Side chains for a nanobody against ribosomal protein bL21

The surface this nanobody covers on bL21, a large ribosomal subunit protein from Gammaproteobacteria, is a short run of loop and strand, where hydrophobic side chains lie among mostly acidic charged ones. Every structure and outcome here is a computational prediction, and none comes from an assay.

Target sequence: MFAVFESGGKQHRVCEGDVVQLERLPADPGDEVVFDRVSLIASGDDVQVGTPYLDGGAVTGEVVEQGRARKIRVIKFKRRKNYMRTKGHRQHFTTVRITGISAA

Starting nanobody: QVQLQESGGGLVQAGGSLRLSCAASGSTDGIDVTGWYRQAPGKLRELVAAIESSGGINYADSVKGRFTISRDNAKNTVYLQMNSLKAEDTAVYYCNAIEIYESFEIHYWGQGTQVTVSS

Computed backbone of the complex, before any changes:
């Protein structure tokens, strides 16, 4: 069984047990998140397709990591004196383990 | 961000009463729904009662008229008054809090408290 759901304006195809990186969510590691914008659930030959989303479809996950790309320190080191450097290197992401897929 | 602590579970005779408490701490301002779920051995976790921040209340059909959910905002605590308890109410009861966003929900869970109803 797999599902396609939308998070952060992107679609993600997942199975239970998958670990995925998503656009940042306002959640901490250990929190449970439930995604209700599910566009497809497939189990063997049975495929349910939303228009655009399946009513009652849900993908459940547990937040594993909340973060951004590793801090880049060269300009930060310069910025501590004049400490500044940044940006372009940062991606905001939340890592989630998929724990369940539900069709209404 | 949100921590939930249940209390009030235990062993009780059929026909008896218990009151469960769920104290919320941390960043509680964003909670939209707080409620109680239960899970008996070998069964799926099921909703028992929920209270919305707006005041809306929902009960499972199996507990209507016997259980009452209420909230004390000053204490960030939600209560479940369980009356006329039956053997089938035996389960681990979990407090749940939900933050609702446009395309997802964040769920917080307590550790659970055992309720055992003896006949």
């Amino acid at each position: 069984m797999f599902a396609v759901f939308e998070s952060g304006g992107k679609q993600h195809r997942v199975c239970e047990g998958d670990v995925v990186q998503l656009e940042r969510l306002p959640a901490d590691p250990g929190d449970e998140v439930v995604f209700d914008r599910v566009s497809l659930i497939a189990s063997g030959d049975d495929v349910q397709v939303g228009t655009p989303y399946l009513d009652g479809g849900a993908v459940t996950g547990e937040v594993v990591e909340q973060g951004r790309a590793r801090k880049i320190r060269v300009i930060k080191f310069k910025r501590r004196k004049n400490y500044m450097r940044t940006k372009g290197h940062r991606q905001h992401f939340t890592t989630v383990r998929i724990t369940g897929i539900s069709a209404a | 961000q949100v921590q939930l602590q249940e209390s009030g579970g235990g062993l009780v005779q059929a026909g008896g009463s218990l009151r469960l408490s769920c104290a919320a701490s941390g960043s509680t301002d964003g909670i939209d729904v707080t409620g109680w779920y239960r899970q008996a051995p070998g069964k799926l976790r099921e909703l028992v009662a929920a209270i919305e921040s707006s005041g809306g209340i929902n009960y499972a059909d199996s507990v209507k008229g016997r259980f009452t959910i209420s909230r004390d905002n000053a204490k960030n605590t939600v209560y479940l008054q369980m009356n006329s308890l039956k053997a089938e109410d035996t389960a681990v009861y979990y407090c749940n809090a939900i933050e609702i966003y446009e395309s997802f929900e964040i769920h917080y869970w307590g550790q659970g408290t055992q309720v055992t109803v003896s006949s």

Numbering is sequential along each chain rather than by an antibody scheme. The covered surface runs from Leu25 to Arg37 of the target, and the binder meets it mainly with CDR3 residues 101 to 108. Every substitution falls in that binder loop, and each variant is compared with the incumbent, the best design so far.

What does Ile106Met do? It is predicted to be deleterious. The binder's isoleucine rests against the target's Pro26, Ala27 and Asp31, whereas the methionine variant cannot be placed reliably. A compact, branched side chain may suit this spot better than a flexible one.

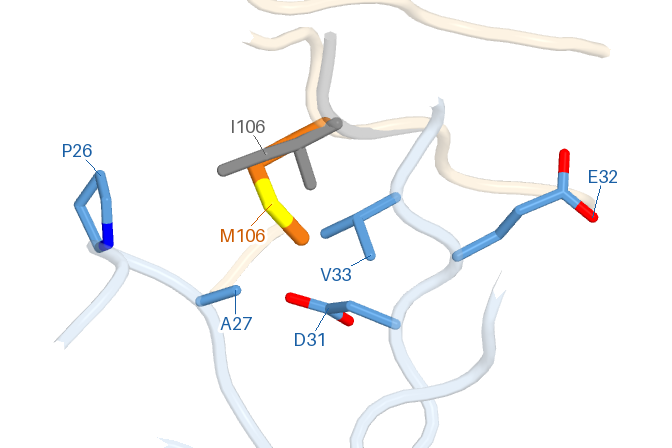
Ile106Met, laid onto the earlier pose near the target's Pro26, Ala27 and Asp31, with the old side chain gray, the new one orange and target residues blue. Each close-up shows one of several predicted models, with close polar atoms joined by dashes; only those that persist from model to model count as bonds in the text.

How does Phe104Leu fare? The modelled interaction gets weaker. Phenylalanine lies against a hydrophobic patch formed by the target's Leu25, Pro26 and Phe35. With leucine the binding mode is uncertain, suggesting that a smaller, nonaromatic group covers the patch less well.

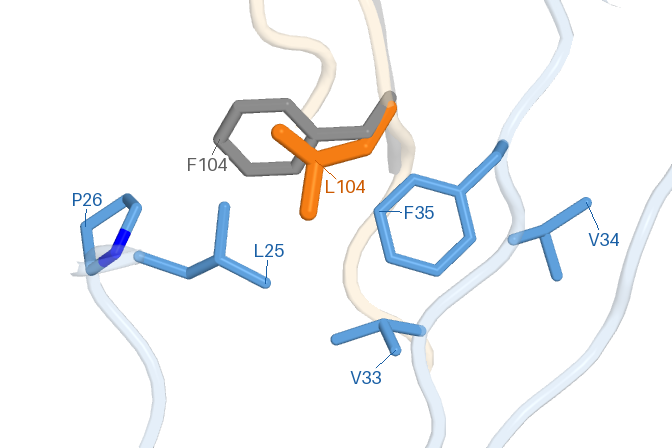
Phe104Leu beside the target's Leu25, Pro26 and Phe35.

And Glu105Trp? This variant is less likely to bind, by the model. Glutamate's backbone hydrogen-bonds to that of the target's Val34. Tryptophan could in principle do likewise, but no dependable arrangement emerges, so the cause is unclear.

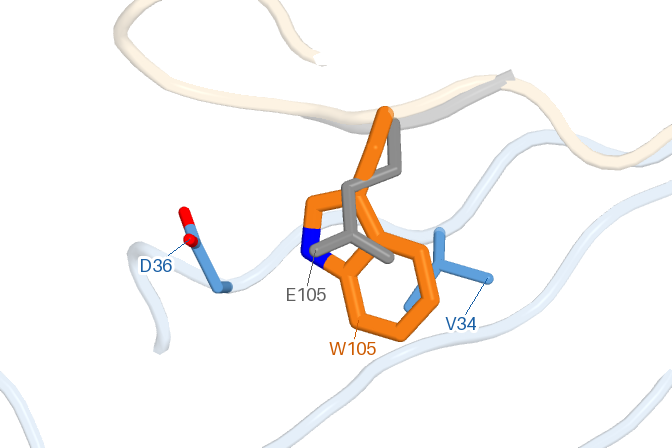
Glu105Trp, laid onto the earlier pose near the target's Val34 and Asp36.

What about Glu105Arg? It is expected to be a stronger binder and becomes the incumbent. Arginine keeps the backbone bond to Val34 and reaches the target's Asp36, forming a salt bridge, although the binder's Ile106 loses touch with Asp31. Replacing a negative charge with a positive one near an aspartate plausibly explains the gain.

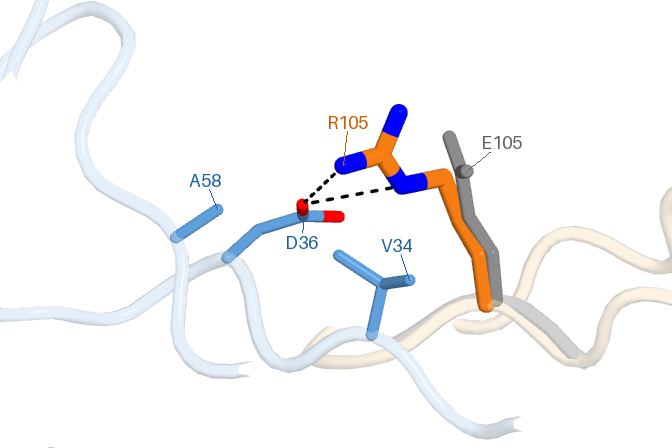
Glu105Arg with the target's Val34 and Asp36.

Where does Ile106Glu lead? The modelled interaction gets much weaker. Isoleucine's contacts with the target's Pro26 and Ala27 give way to an unresolved binding mode. Glutamate is probably both too polar for those residues and unwelcome near the acidic Asp28 and Asp31.

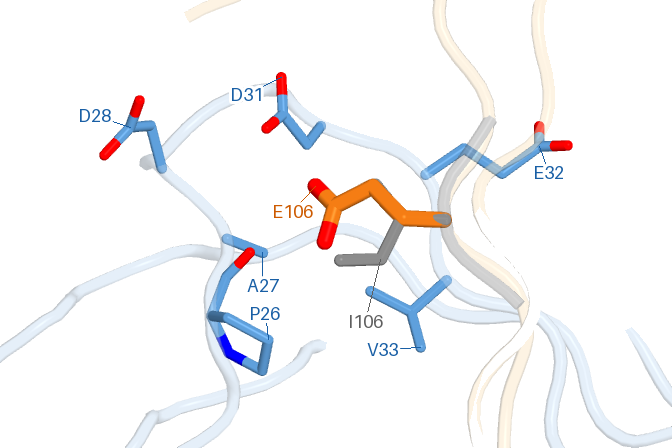
Ile106Glu, laid onto the earlier pose near the target's Pro26, Ala27, Asp28 and Asp31.

What happens with Phe104Gln? It is predicted to be strongly deleterious. In the incumbent, the ring touches the target's Val33 as well as Leu25, Pro26 and Phe35. The glutamine variant finds no convincing placement, consistent with a polar amide being a poor partner for this patch.

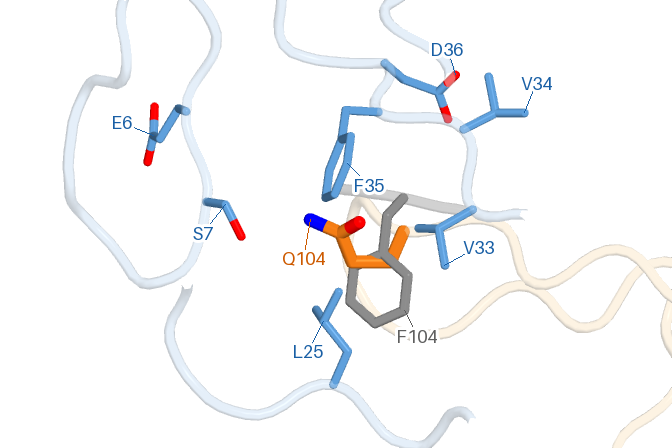
Phe104Gln, laid onto the earlier pose near the target's Leu25, Val33 and Phe35.

How about Glu102Pro? It is predicted to be beneficial and is carried forward. Glutamate forms a salt bridge with the target's Arg37, while proline only grazes that residue. The contacts do not explain the gain, though proline may steady the loop in a suitable shape.

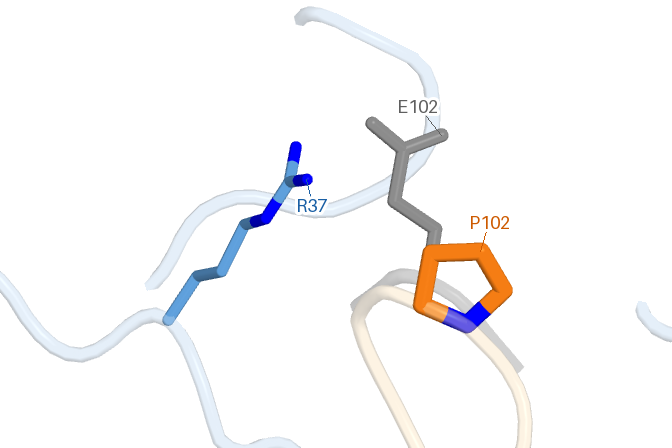
Glu102Pro beside the target's Arg37.

What comes of Ser103Asn? A weaker binder is expected. In the incumbent, serine touches the target's Arg37 and makes a backbone-to-backbone hydrogen bond with Asp36. Asparagine still touches Arg37 and adds a hydrogen bond to it, but loses the backbone link, apparently a poor exchange.

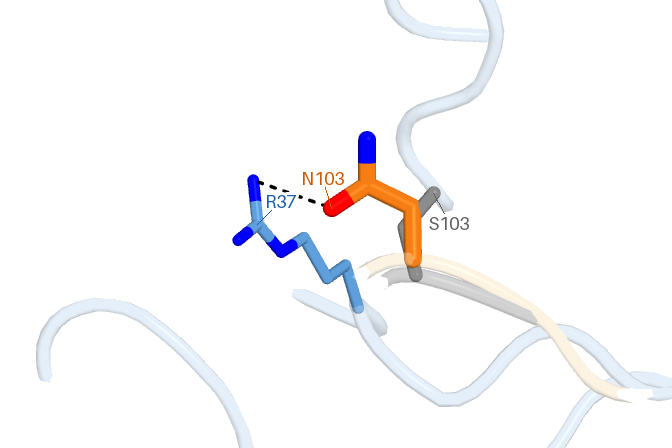
Ser103Asn beside the target's Arg37.

What is the effect of His107Asp? The modelled interaction weakens. Aspartate keeps histidine's backbone bond and contact with the target's Glu32, but brings like charges together, a likely source of the penalty. Elsewhere, the binder's Gln1 and Ile106 gain contact with Asp31, while Phe104 leaves Val33 and Ile106 leaves Pro26.

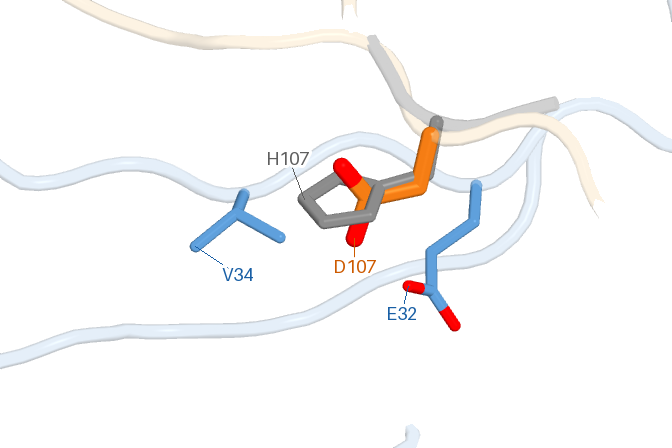
His107Asp with the target's Glu32 and Val34.

And Ser103Val? It is far less likely to bind, by the model. Valine still touches the target's Arg37, and the binder's Ile106 regains Asp31, but the backbone bond to Asp36 disappears. Branching next to the backbone may hinder the loop shape this bond requires.

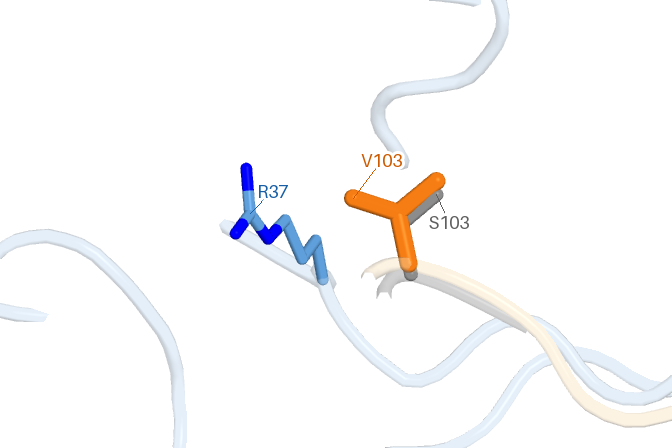
Ser103Val beside the target's Arg37.

How does Ser103Leu compare? It is predicted to be deleterious. Leucine also lies against the target's Arg37 and forfeits the bond to Asp36. Its penalty is smaller than valine's, which points to shape as well as size.

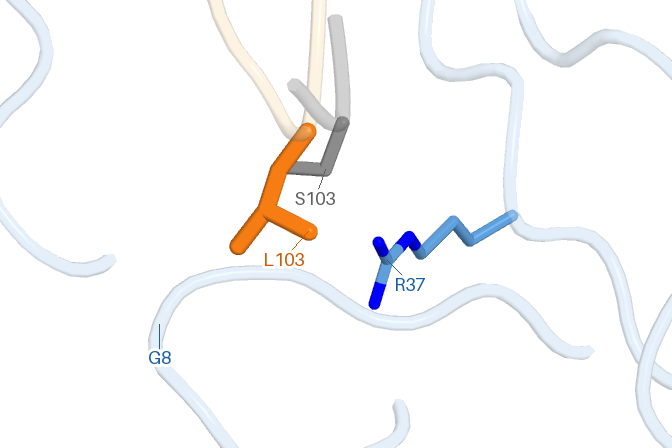
Ser103Leu near the target's Gly8 and Arg37.

What does Arg105Lys bring? This variant is expected to be a weaker binder. Lysine preserves the backbone bond to the target's Val34 but not the salt bridge with Asp36. Positive charge alone seems insufficient, and arginine's reach and broad guanidinium group may matter.

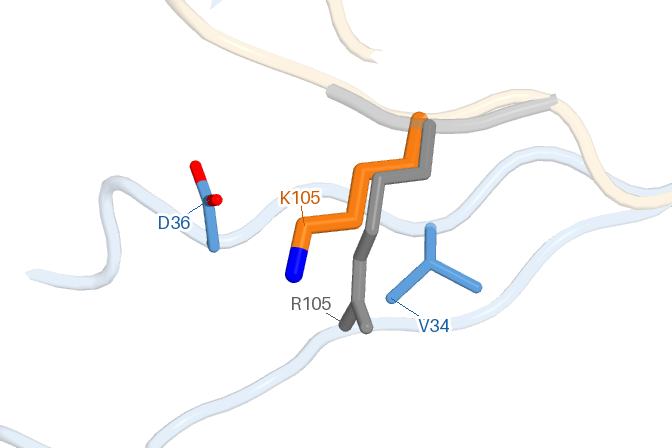
Arg105Lys with the target's Val34 and Asp36.

What about His107Arg? It is predicted to be neutral, so histidine stays. Arginine retains the backbone bond and contact with the target's Glu32, adds a salt bridge to it, and touches Val34. An exposed ion pair may only just repay the cost of ordering a long side chain.

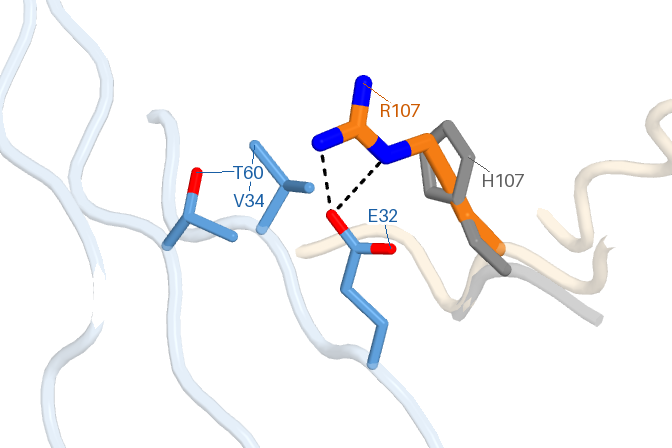
His107Arg with the target's Glu32 and Val34.

How does Ile106Arg fare? The model makes binding less likely. Arginine keeps isoleucine's contacts with the target's Pro26 and Ala27, hydrogen-bonds to the Pro26 backbone, and forms salt bridges with Asp28 and Asp31. However, the binder's Ser103 loses its backbone bond to Asp36, and Tyr108 loses contact with Asp31. The local gains seem to cost the rest of the loop its fit.

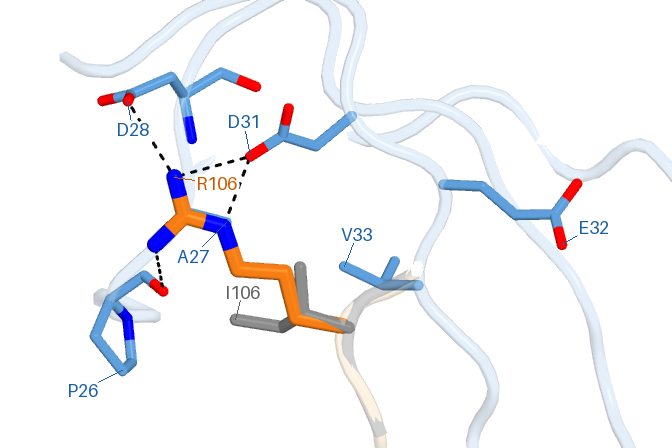
Ile106Arg among the target's Pro26, Ala27, Asp28 and Asp31.

Where does Phe104Ser lead? A much weaker binder is expected. The ring's contacts with the target's Leu25, Pro26, Val33 and Phe35 give way to a complex the model cannot settle. Serine is presumably too small and polar to cover them.

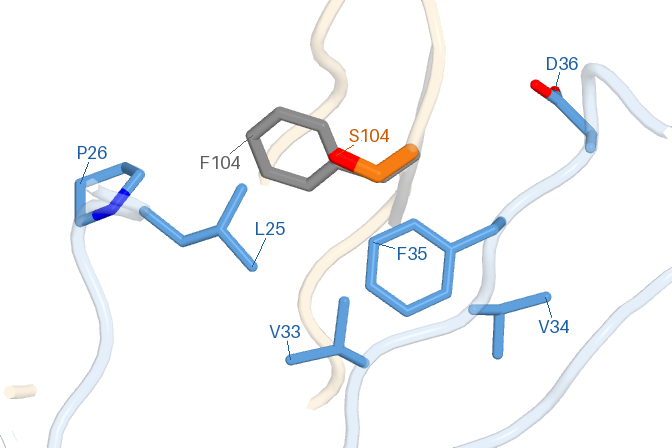
Phe104Ser near the target's Leu25, Pro26, Val33 and Phe35, laid onto the earlier pose.

What happens with Ser103Asp? The modelled interaction is essentially unchanged, and serine remains. Aspartate gives up the backbone bond to the target's Asp36 but forms a salt bridge with Arg37, to which the backbone of the binder's Pro102 now hydrogen-bonds. These gains appear to offset the loss.

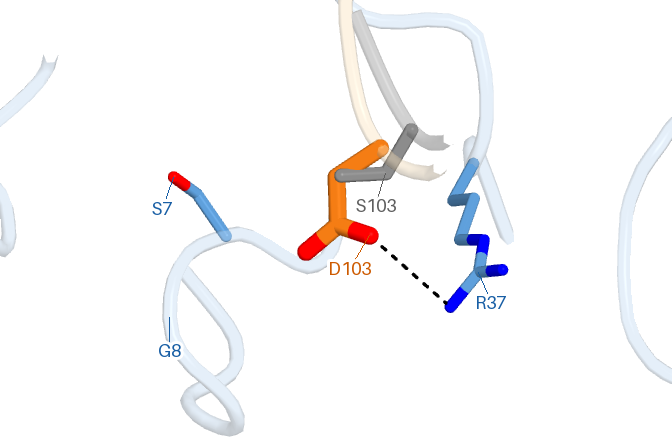
Ser103Asp near the target's Ser7, Gly8 and Arg37.

And Ser103Gly? It is more likely to bind, by the model, and becomes the incumbent. Glycine drops serine's contact with the target's Arg37 but keeps the backbone bond to Asp36, which every larger replacement tried here loses. Having no side chain may let the backbone approach with less strain.

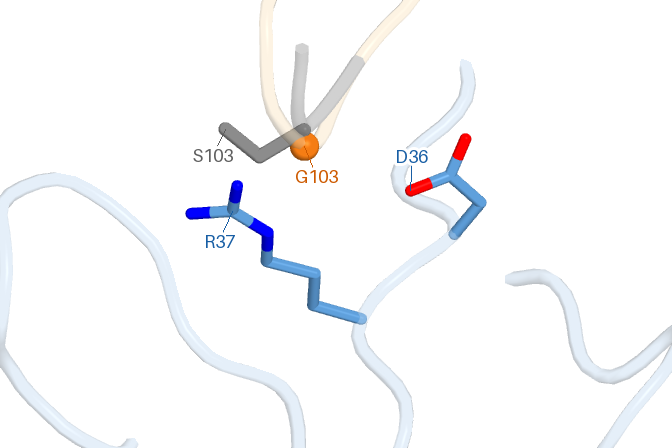
Ser103Gly with the target's Asp36 and Arg37.

What does Tyr101Ile do? It is predicted to be strongly deleterious. Tyrosine lies against the target's Pro26, which isoleucine scarcely reaches, and the binder's Ile106 also shifts from Pro26 to Asp31. Aromatic rings pair well with proline, so this one may anchor that side of the interface.

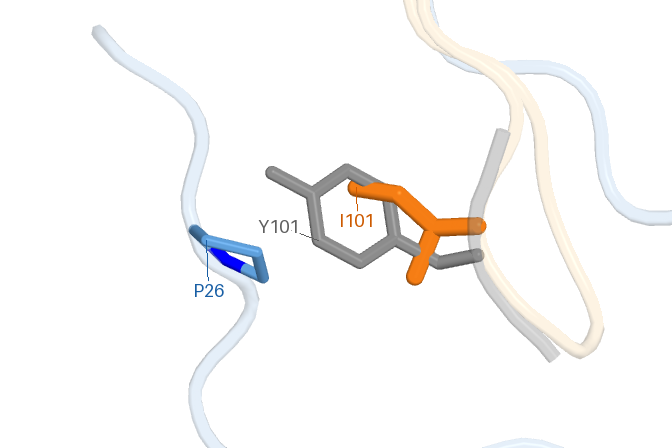
Tyr101Ile beside the target's Pro26.

How about Phe104Tyr? The prediction is neutral, and phenylalanine is retained. Tyrosine meets the same target residues, Leu25, Pro26, Val33 and Phe35. Taken with the leucine, glutamine and serine variants, this suggests that the aromatic ring is what counts and that a hydroxyl is merely tolerated.

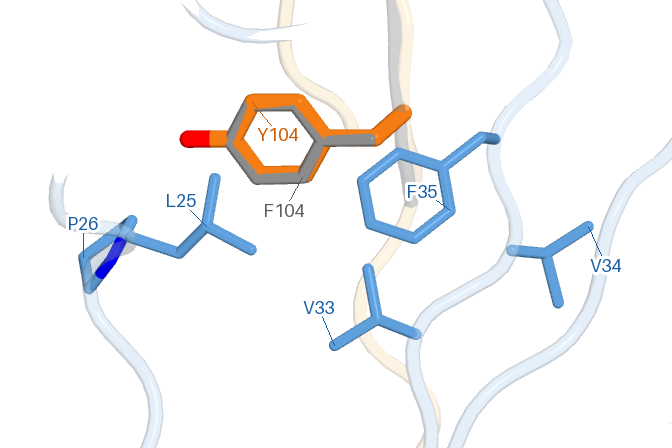
Phe104Tyr against the target's Leu25, Pro26, Val33 and Phe35.

The best design overall is Glu102Pro+Ser103Gly+Glu105Arg. It is expected to be a much stronger binder than the starting nanobody, though its predicted interface carries only moderate confidence.

Final nanobody: QVQLQESGGGLVQAGGSLRLSCAASGSTDGIDVTGWYRQAPGKLRELVAAIESSGGINYADSVKGRFTISRDNAKNTVYLQMNSLKAEDTAVYYCNAIEIYPGFRIHYWGQGTQVTVSS

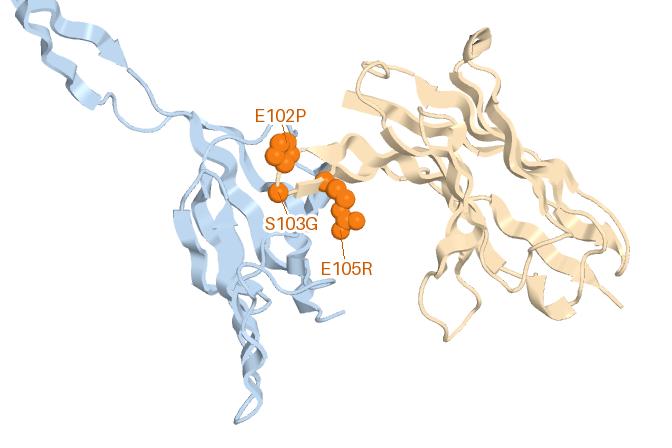
The whole final complex, with the target pale blue, the binder pale orange and side chains that differ from the start as orange spheres.

What, then, does this target want? The predictions favor a CDR3 that runs along its strand edge, with the backbones of binder residues 103, 105 and 107 bonded to the target's Asp36, Val34 and Glu32. They favor phenylalanine or tyrosine at 104 over the hydrophobic patch, Tyr101 against Pro26, and Ile106 against Pro26 and Ala27. Proline is preferred at 102 and glycine at 103, while histidine and arginine serve about equally at 107. Arginine does best among the residues tried at 105, although in the final model it rests against Val34 and the Asp36 salt bridge is absent, so that pairing is uncertain.

The predictions argue against removing the rings at 101 and 104, placing acids at 106 or 107, swapping Ile106 for a long flexible side chain, or putting larger uncharged residues at 103. An added salt bridge is no guarantee of a predicted gain, especially when it comes at the expense of the backbone pairing.